Researcher: The target is bacterial L-fuculose phosphate aldolase: MPVDLAPREDLIALGRLAGRRGFLWGTGGNLSVRRSEAHFLITERGTTLDQLDAQNLVLCPLRGGPGEPPEASSEIQLHRHIYQRRPDVRCIIHLSPLYTTMVSCTDLELPTDLVPETALYLGQIARVPYIQPGTDELGRAVAEALGDDRYVVIMTNHGAVTVGDSSLTAFRRMETLEFLCRMVVMARAAGLTLRGMGPEAVEALRRSVYGAGN

The starting minibinder is: MSELERARAEVEREYRRLMRLMARHDEDFQQAVLEQVELAAAARREERRERKLERLRRYLRAELEDEEEAERIYQAALRLAEAMVRLKRARQ

A model of the two together, with the target as the first chain:
Amino acid sequence: MPVDLAPREDLIALGRLAGRRGFLWGTGGNLSVRRSEAHFLITERGTTLDQLDAQNLVLCPLRGGPGEPPEASSEIQLHRHIYQRRPDVRCIIHLSPLYTTMVSCTDLELPTDLVPETALYLGQIARVPYIQPGTDELGRAVAEALGDDRYVVIMTNHGAVTVGDSSLTAFRRMETLEFLCRMVVMARAAGLTLRGMGPEAVEALRRSVYGAGN
Amino acid sequence: MSELERARAEVEREYRRLMRLMARHDEDFQQAVLEQVELAAAARREERRERKLERLRRYLRAELEDEEEAERIYQAALRLAEAMVRLKRARQ
Repeated sequence: MPVDLAPREDLIALGRLAGRRGFLWGTGGNLSVRRSEAHFLITERGTTLDQLDAQNLVLCPLRGGPGEPPEASSEIQLHRHIYQRRPDVRCIIHLSPLYTTMVSCTDLELPTDLVPETALYLGQIARVPYIQPGTDELGRAVAEALGDDRYVVIMTNHGAVTVGDSSLTAFRRMETLEFLCRMVVMARAAGLTLRGMGPEAVEALRRSVYGAGN
Repeated sequence: MSELERARAEVEREYRRLMRLMARHDEDFQQAVLEQVELAAAARREERRERKLERLRRYLRAELEDEEEAERIYQAALRLAEAMVRLKRARQ
């Protein structure tokens, strides 16, 4: 009788979790989940994400066109381009957490080998230049920067996008990205030099987690 | 039959009618229509629900070549959304 509620419930829970982590300010940010090969659910424009419920969600065709709901997030093209390129992506998170957004306004480098989690969850972090929010151009640039095998994009002067094969995975990446950005910013402010694990340790770690048994 | 029982029966009847009209279409299309009906029925204000239902009408016209079929499915979806709202009111 009713549709599968899991994608809808995932988005609502994700918005609340983002709020509890302090990742939300204003009405910025937008969240989506892939519903199927042909559709995704996305937050409405102007939504307070930690107060999401079903009325704040819209279903969008993956291909777009005249059936597209005008109440969908103003950044819908960003989500569409990613889903079109990446059939493995089932959840997309665009947020502007404080430290990530701060880094997006700098040329700071983000070494990912600082702790096992940053090495495992983030992969190669892509960056795109400033492109006007809400444009098709931004969506194309982000999808291209993600390519076939990346999961994290920092958008200059804007914030970040993380993707995952589940809402939990996409959120873990956003949380880990913000943790990394905070470490880098705070280390700079304190005059500390961060030392990473190094490429040999990272490779051994990834083999033990992903490649063991080949 | 109680008001609640009557409202549940109405939802079931309108759901089956809508599903029959969509029987030739794949599961993805059927689920997309049903989800949009449920999202519309979740709207707390009538004007917001009307906007969501109008979006469903446009969605159907964009996805289906047969304009008469699209309108028939839309009218069944509209009735289901209204029945779901009545059911919610009967439960309160």

Modeller: All structures here are predicted, and each effect comes from comparing computed interfaces rather than from measurement.

Researcher: What does E38S, in the binder's second helix, do?

Modeller: Predicted binding is stronger than for the starting sequence. The glutamate lies against target V3 and forms a salt bridge with target R8, whereas serine hydrogen-bonds to that arginine. Binder L34 and L80 also pick up target M1, though some packing is lost elsewhere. A small polar residue may let this face settle better against the target's N-terminus. This mutant becomes the working design.

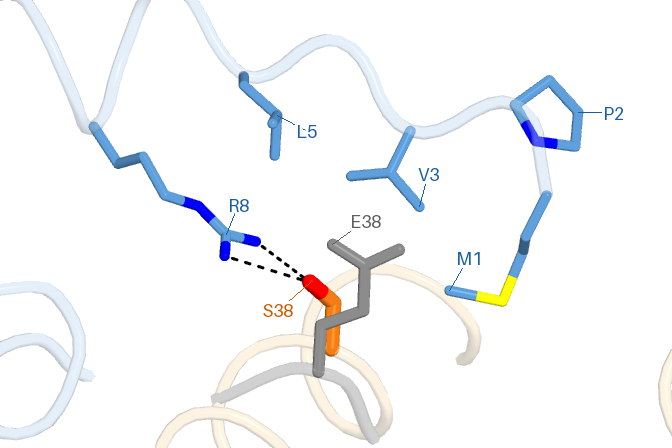
E38S is shown with the old side chain in gray, the new one in orange, and target residues including V3 and R8 in blue. Throughout, dashed lines are the polar contacts of just the one model drawn; only those that persist from model to model count as bonds in the text.

Researcher: And Q36M in the second helix, together with R48I in the third?

Modeller: The pair is favored by the calculation, so both carry forward. Methionine keeps the glutamine's contact with target L59, plausibly as a better hydrophobic partner. Isoleucine still rests on target Q55 but gives up the arginine's salt bridge to target E44 and hydrogen bond to the Q55 backbone. Binder S38 also gains contact with target V3. Neither mutation can be credited alone.

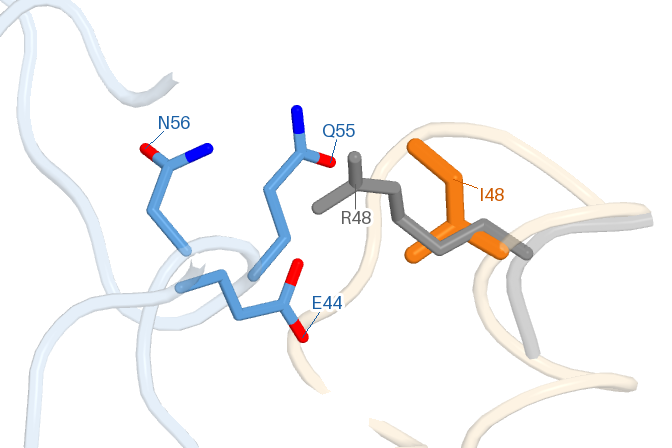
R48I is shown with target E44, Q55 and N56.

Researcher: What about L34F, in the second helix?

Modeller: It scores about level with the working design, which stays as it is. Leucine touches target M1, while phenylalanine touches P2 instead, apparently an even trade of nonpolar contacts.

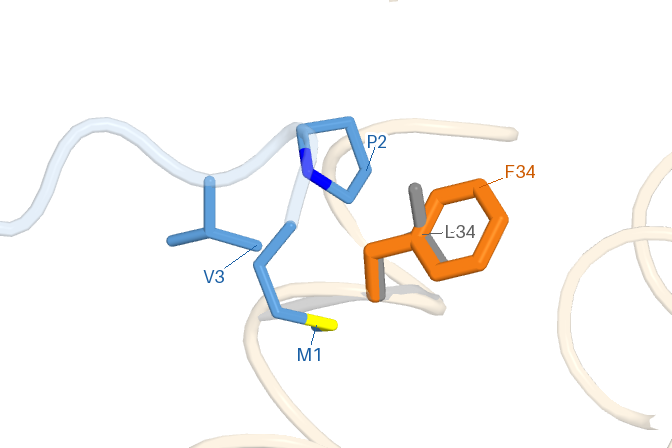
L34F is shown with target M1, P2 and V3.

Researcher: Suppose the neighboring acid is shortened, with E35D?

Modeller: The modelled interaction is essentially unchanged, so glutamate stays. It pairs with target R8 and R35 and lies against target L59, while the shorter aspartate holds on to R35 alone. Binder D28 also loses its hydrogen bond to target S36. The remaining charge pair may be enough here.

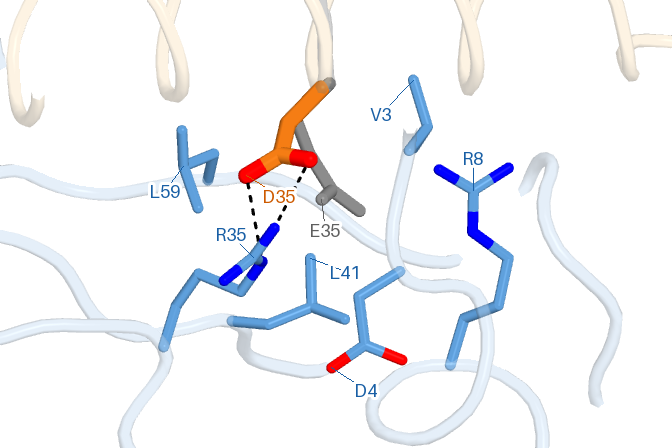
E35D is shown with target residues including R8, R35 and L59.

Researcher: How does Y15W fare in the first helix?

Modeller: The calculation has no real preference, and tyrosine is kept. Either ring sits against target M1 and P2, so the larger one finds no new partner. The bond from binder D28 to target S36 drops out here too.

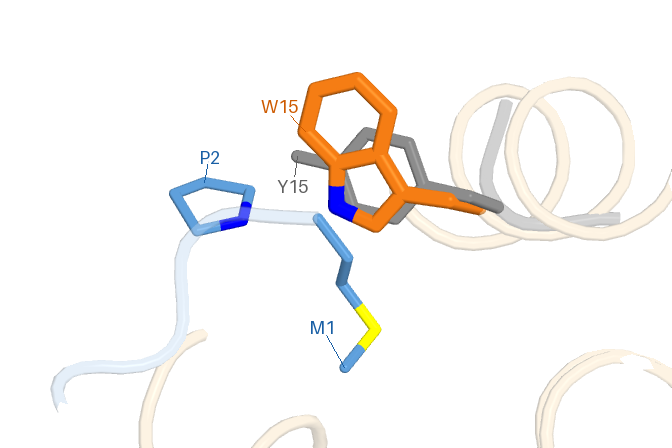
Y15W is shown with target M1 and P2.

Researcher: What happens with L39W in the second helix and Y59T in the third?

Modeller: This mutant scores far below the working design and is dropped. Binder L39 normally nestles against target R8 and A54, and binder Y59 both packs against and hydrogen-bonds to target H39. The mutant cannot be placed on the target with confidence, so its contacts are unknown. Tryptophan may be too bulky, threonine too short to reach the histidine, or both.

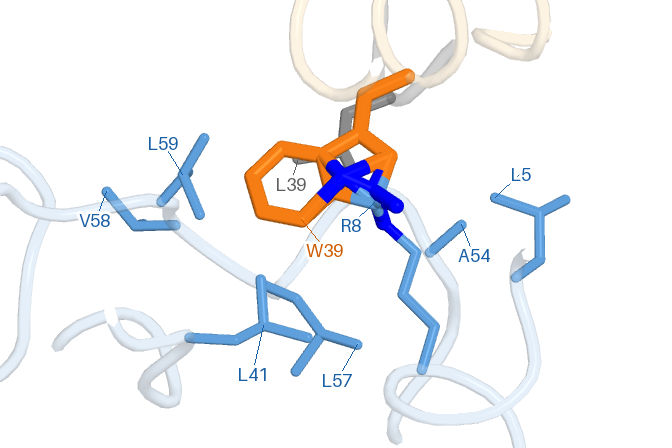
L39W is shown with target residues including R8 and A54.

Researcher: And Q31N with A42P, both in the second helix?

Modeller: Predicted binding hardly moves, and neither is adopted. The glutamine only grazes target P2 and V3, and asparagine has no consistent partner. Proline brushes target A54 just as alanine does. Binder S38 gains a backbone hydrogen bond to target R8, but the mutated positions themselves seem peripheral.

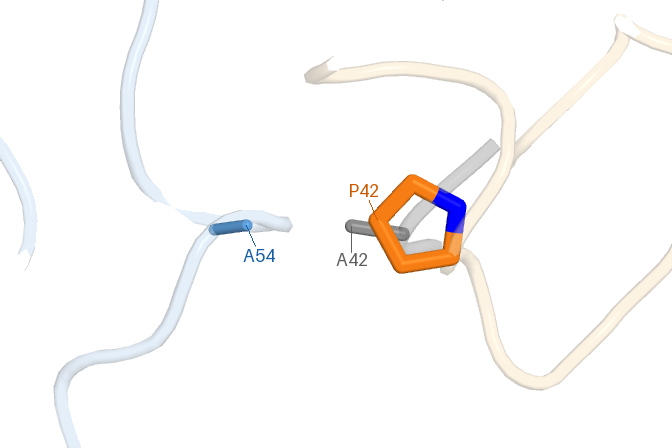
A42P is shown with target A54.

Researcher: What does reversing a charge in the third helix do, with K52E?

Modeller: The modelled interaction gets much weaker, so lysine stays. It forms a salt bridge with target E44 and hydrogen-bonds to the backbone of target Q55 and L57. Glutamate merely leans on Q55: it cannot donate those bonds and is probably repelled by E44. Despite some new contacts elsewhere, binder E35 and M36 lose target L59, and binder S38 loses its bond to target R8.

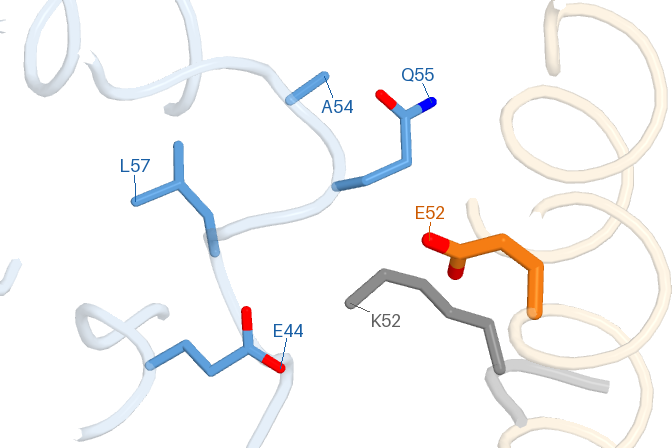
K52E is shown with target E44, A54, Q55 and L57.

Researcher: What about L34R and L39F together?

Modeller: They perform about as well as the working design in silico and are not carried forward. Arginine keeps the contact with target M1 and adds a hydrogen bond to the P2 backbone. Phenylalanine retains target R8 and A54 and also reaches L41 and L57. Binder V37 gains target M1, and binder R58 pairs with target E71. The contacts don't explain why these additions bring no benefit.

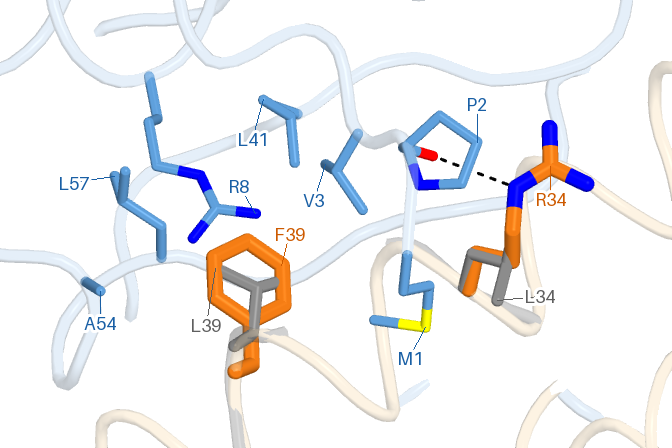
L34R and L39F are shown with target residues including M1, P2, R8, L41, A54 and L57.

Researcher: And R44Q, in the binder loop after the second helix?

Modeller: Predicted binding is much the same, so arginine remains. Glutamine loses the salt bridge to target D53, but preserves the backbone hydrogen bond with target Q55 and rests against that residue. The charge pair looks dispensable, perhaps because water competes for it.

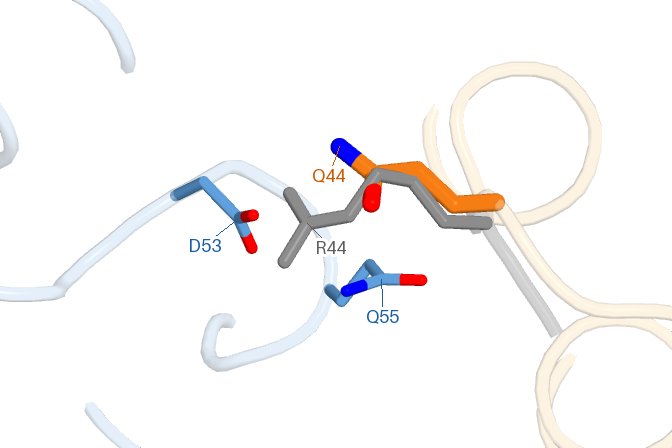
R44Q is shown with target D53 and Q55.

Researcher: What if R45K, in that loop, is combined with K52R?

Modeller: That is strongly disfavored by the calculation, and both are discarded. Binder R45 only skims target Q55, and its replacement makes no lasting contact. Arginine at 52 keeps the lysine's contacts and adds a hydrogen bond to the target A54 backbone. Binder D28 comes near target E37, a like charge, but the contacts hardly account for so large a loss. Position 52 may need lysine's shape as well as its charge, though R45K could also be responsible.

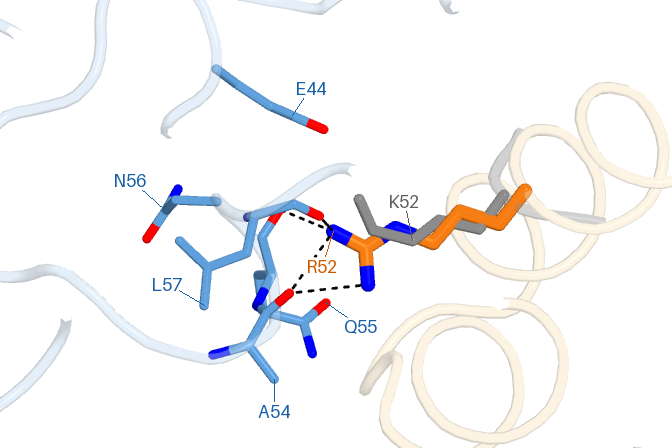
K52R is shown with target residues including E44, A54, Q55 and L57.

Researcher: How about R55N, in the third helix?

Modeller: It outperforms the working design in silico and takes its place. Arginine hydrogen-bonds to the target G67 backbone and lies on P69. Asparagine keeps P69 and bonds to target E71 instead. Binder R58 now settles against target P66, G67 and P70, although binder D28 loses its bond to target S36. The shorter side chain may let the helix approach this proline-rich loop more closely.

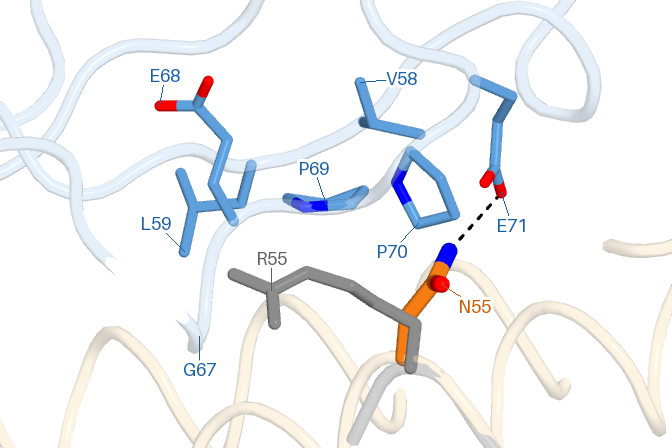
R55N is shown with target residues including G67, P69, P70 and E71.

Researcher: What does I48T do?

Modeller: The modelled interaction holds about steady, and isoleucine is retained. Both side chains are beta-branched and rest on target Q55, which suggests that modest packing suffices here, with or without a hydroxyl.

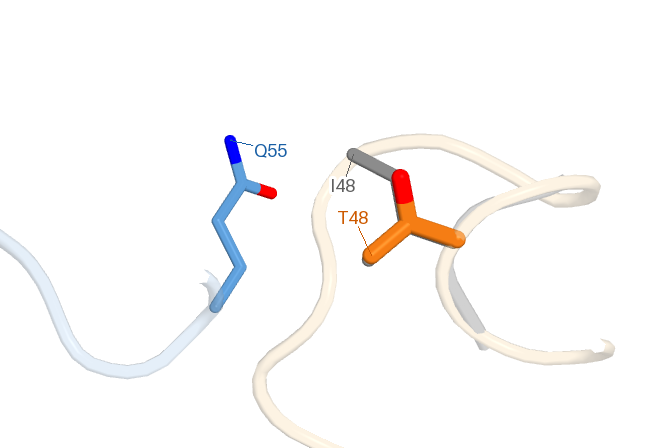
I48T is shown with target Q55.

Researcher: And L34M?

Modeller: It scores on a par with the working design, so leucine stays. Methionine trades target M1 for V3. As with phenylalanine, the target's N-terminus seems to offer interchangeable nonpolar contacts.

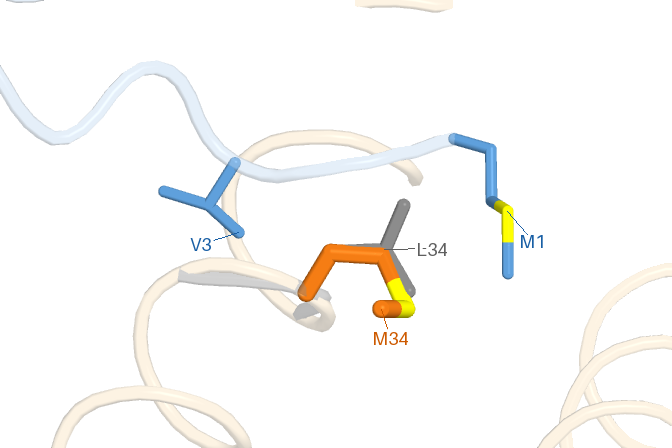
L34M is shown with target M1 and V3.

Researcher: What about D28L, in the second helix?

Modeller: It is neither favored nor disfavored by the calculation, and is not kept. Aspartate by now only touches target A38, while leucine touches both A38 and E37. Removing an acid near E37 might be expected to help, but this position seems to contribute little.

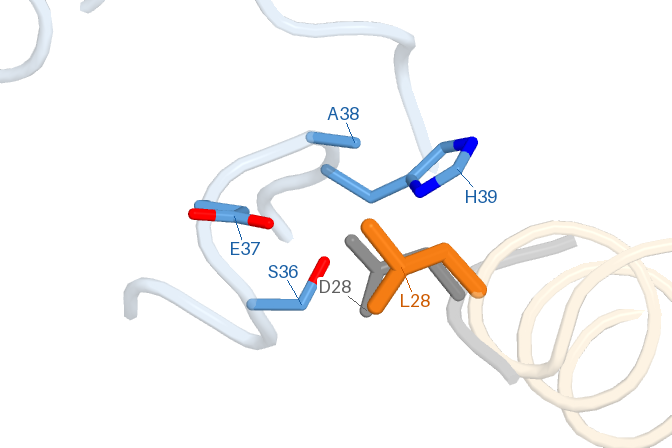
D28L is shown with target S36, E37, A38 and H39.

Researcher: Which design is best overall?

Modeller: The one carrying E38S, Q36M, R48I and R55N. It scores far above the start, with a confidently predicted interface: MSELERARAEVEREYRRLMRLMARHDEDFQQAVLEMVSLAAAARREEIRERKLENLRRYLRAELEDEEEAERIYQAALRLAEAMVRLKRARQ

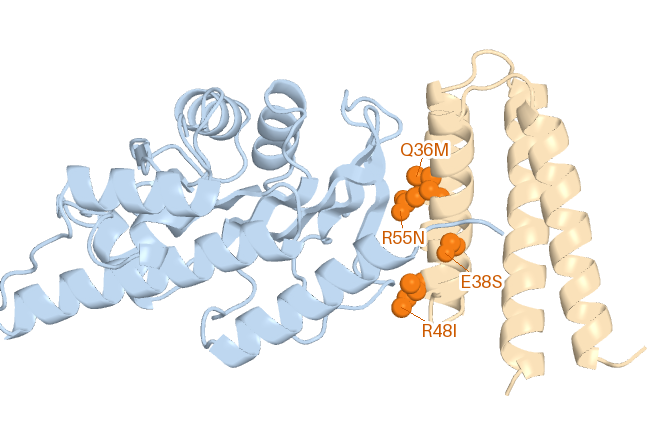
The final complex is shown with the target in pale blue, the binder in pale orange, and side chains that differ from the start as orange spheres.

Researcher: So what does this target want from a binder?

Modeller: The predictions favor lysine at binder 52, pairing with target E44 and bonding to the backbone of target Q55 and L57. They favor short polar residues at binder 38 and 55, serine facing target R8 and asparagine facing target E71, with binder R58 on the proline-rich loop. Methionine at binder 36 against target L59 and isoleucine at binder 48 against target Q55 are supported as a pair, and threonine also serves at 48.

The modelled interface also uses an acid at binder 35 facing target R35, leucine at binder 39 against target R8 and A54, and tyrosine at binder 59 on target H39. Binder positions 15, 28, 31, 34, 42 and 44 tolerate the substitutions tried, without gain. The calculations argue against an acid at binder 52, against L39W with Y59T, and against R45K with K52R. Here, extra contacts alone do not guarantee stronger predicted binding.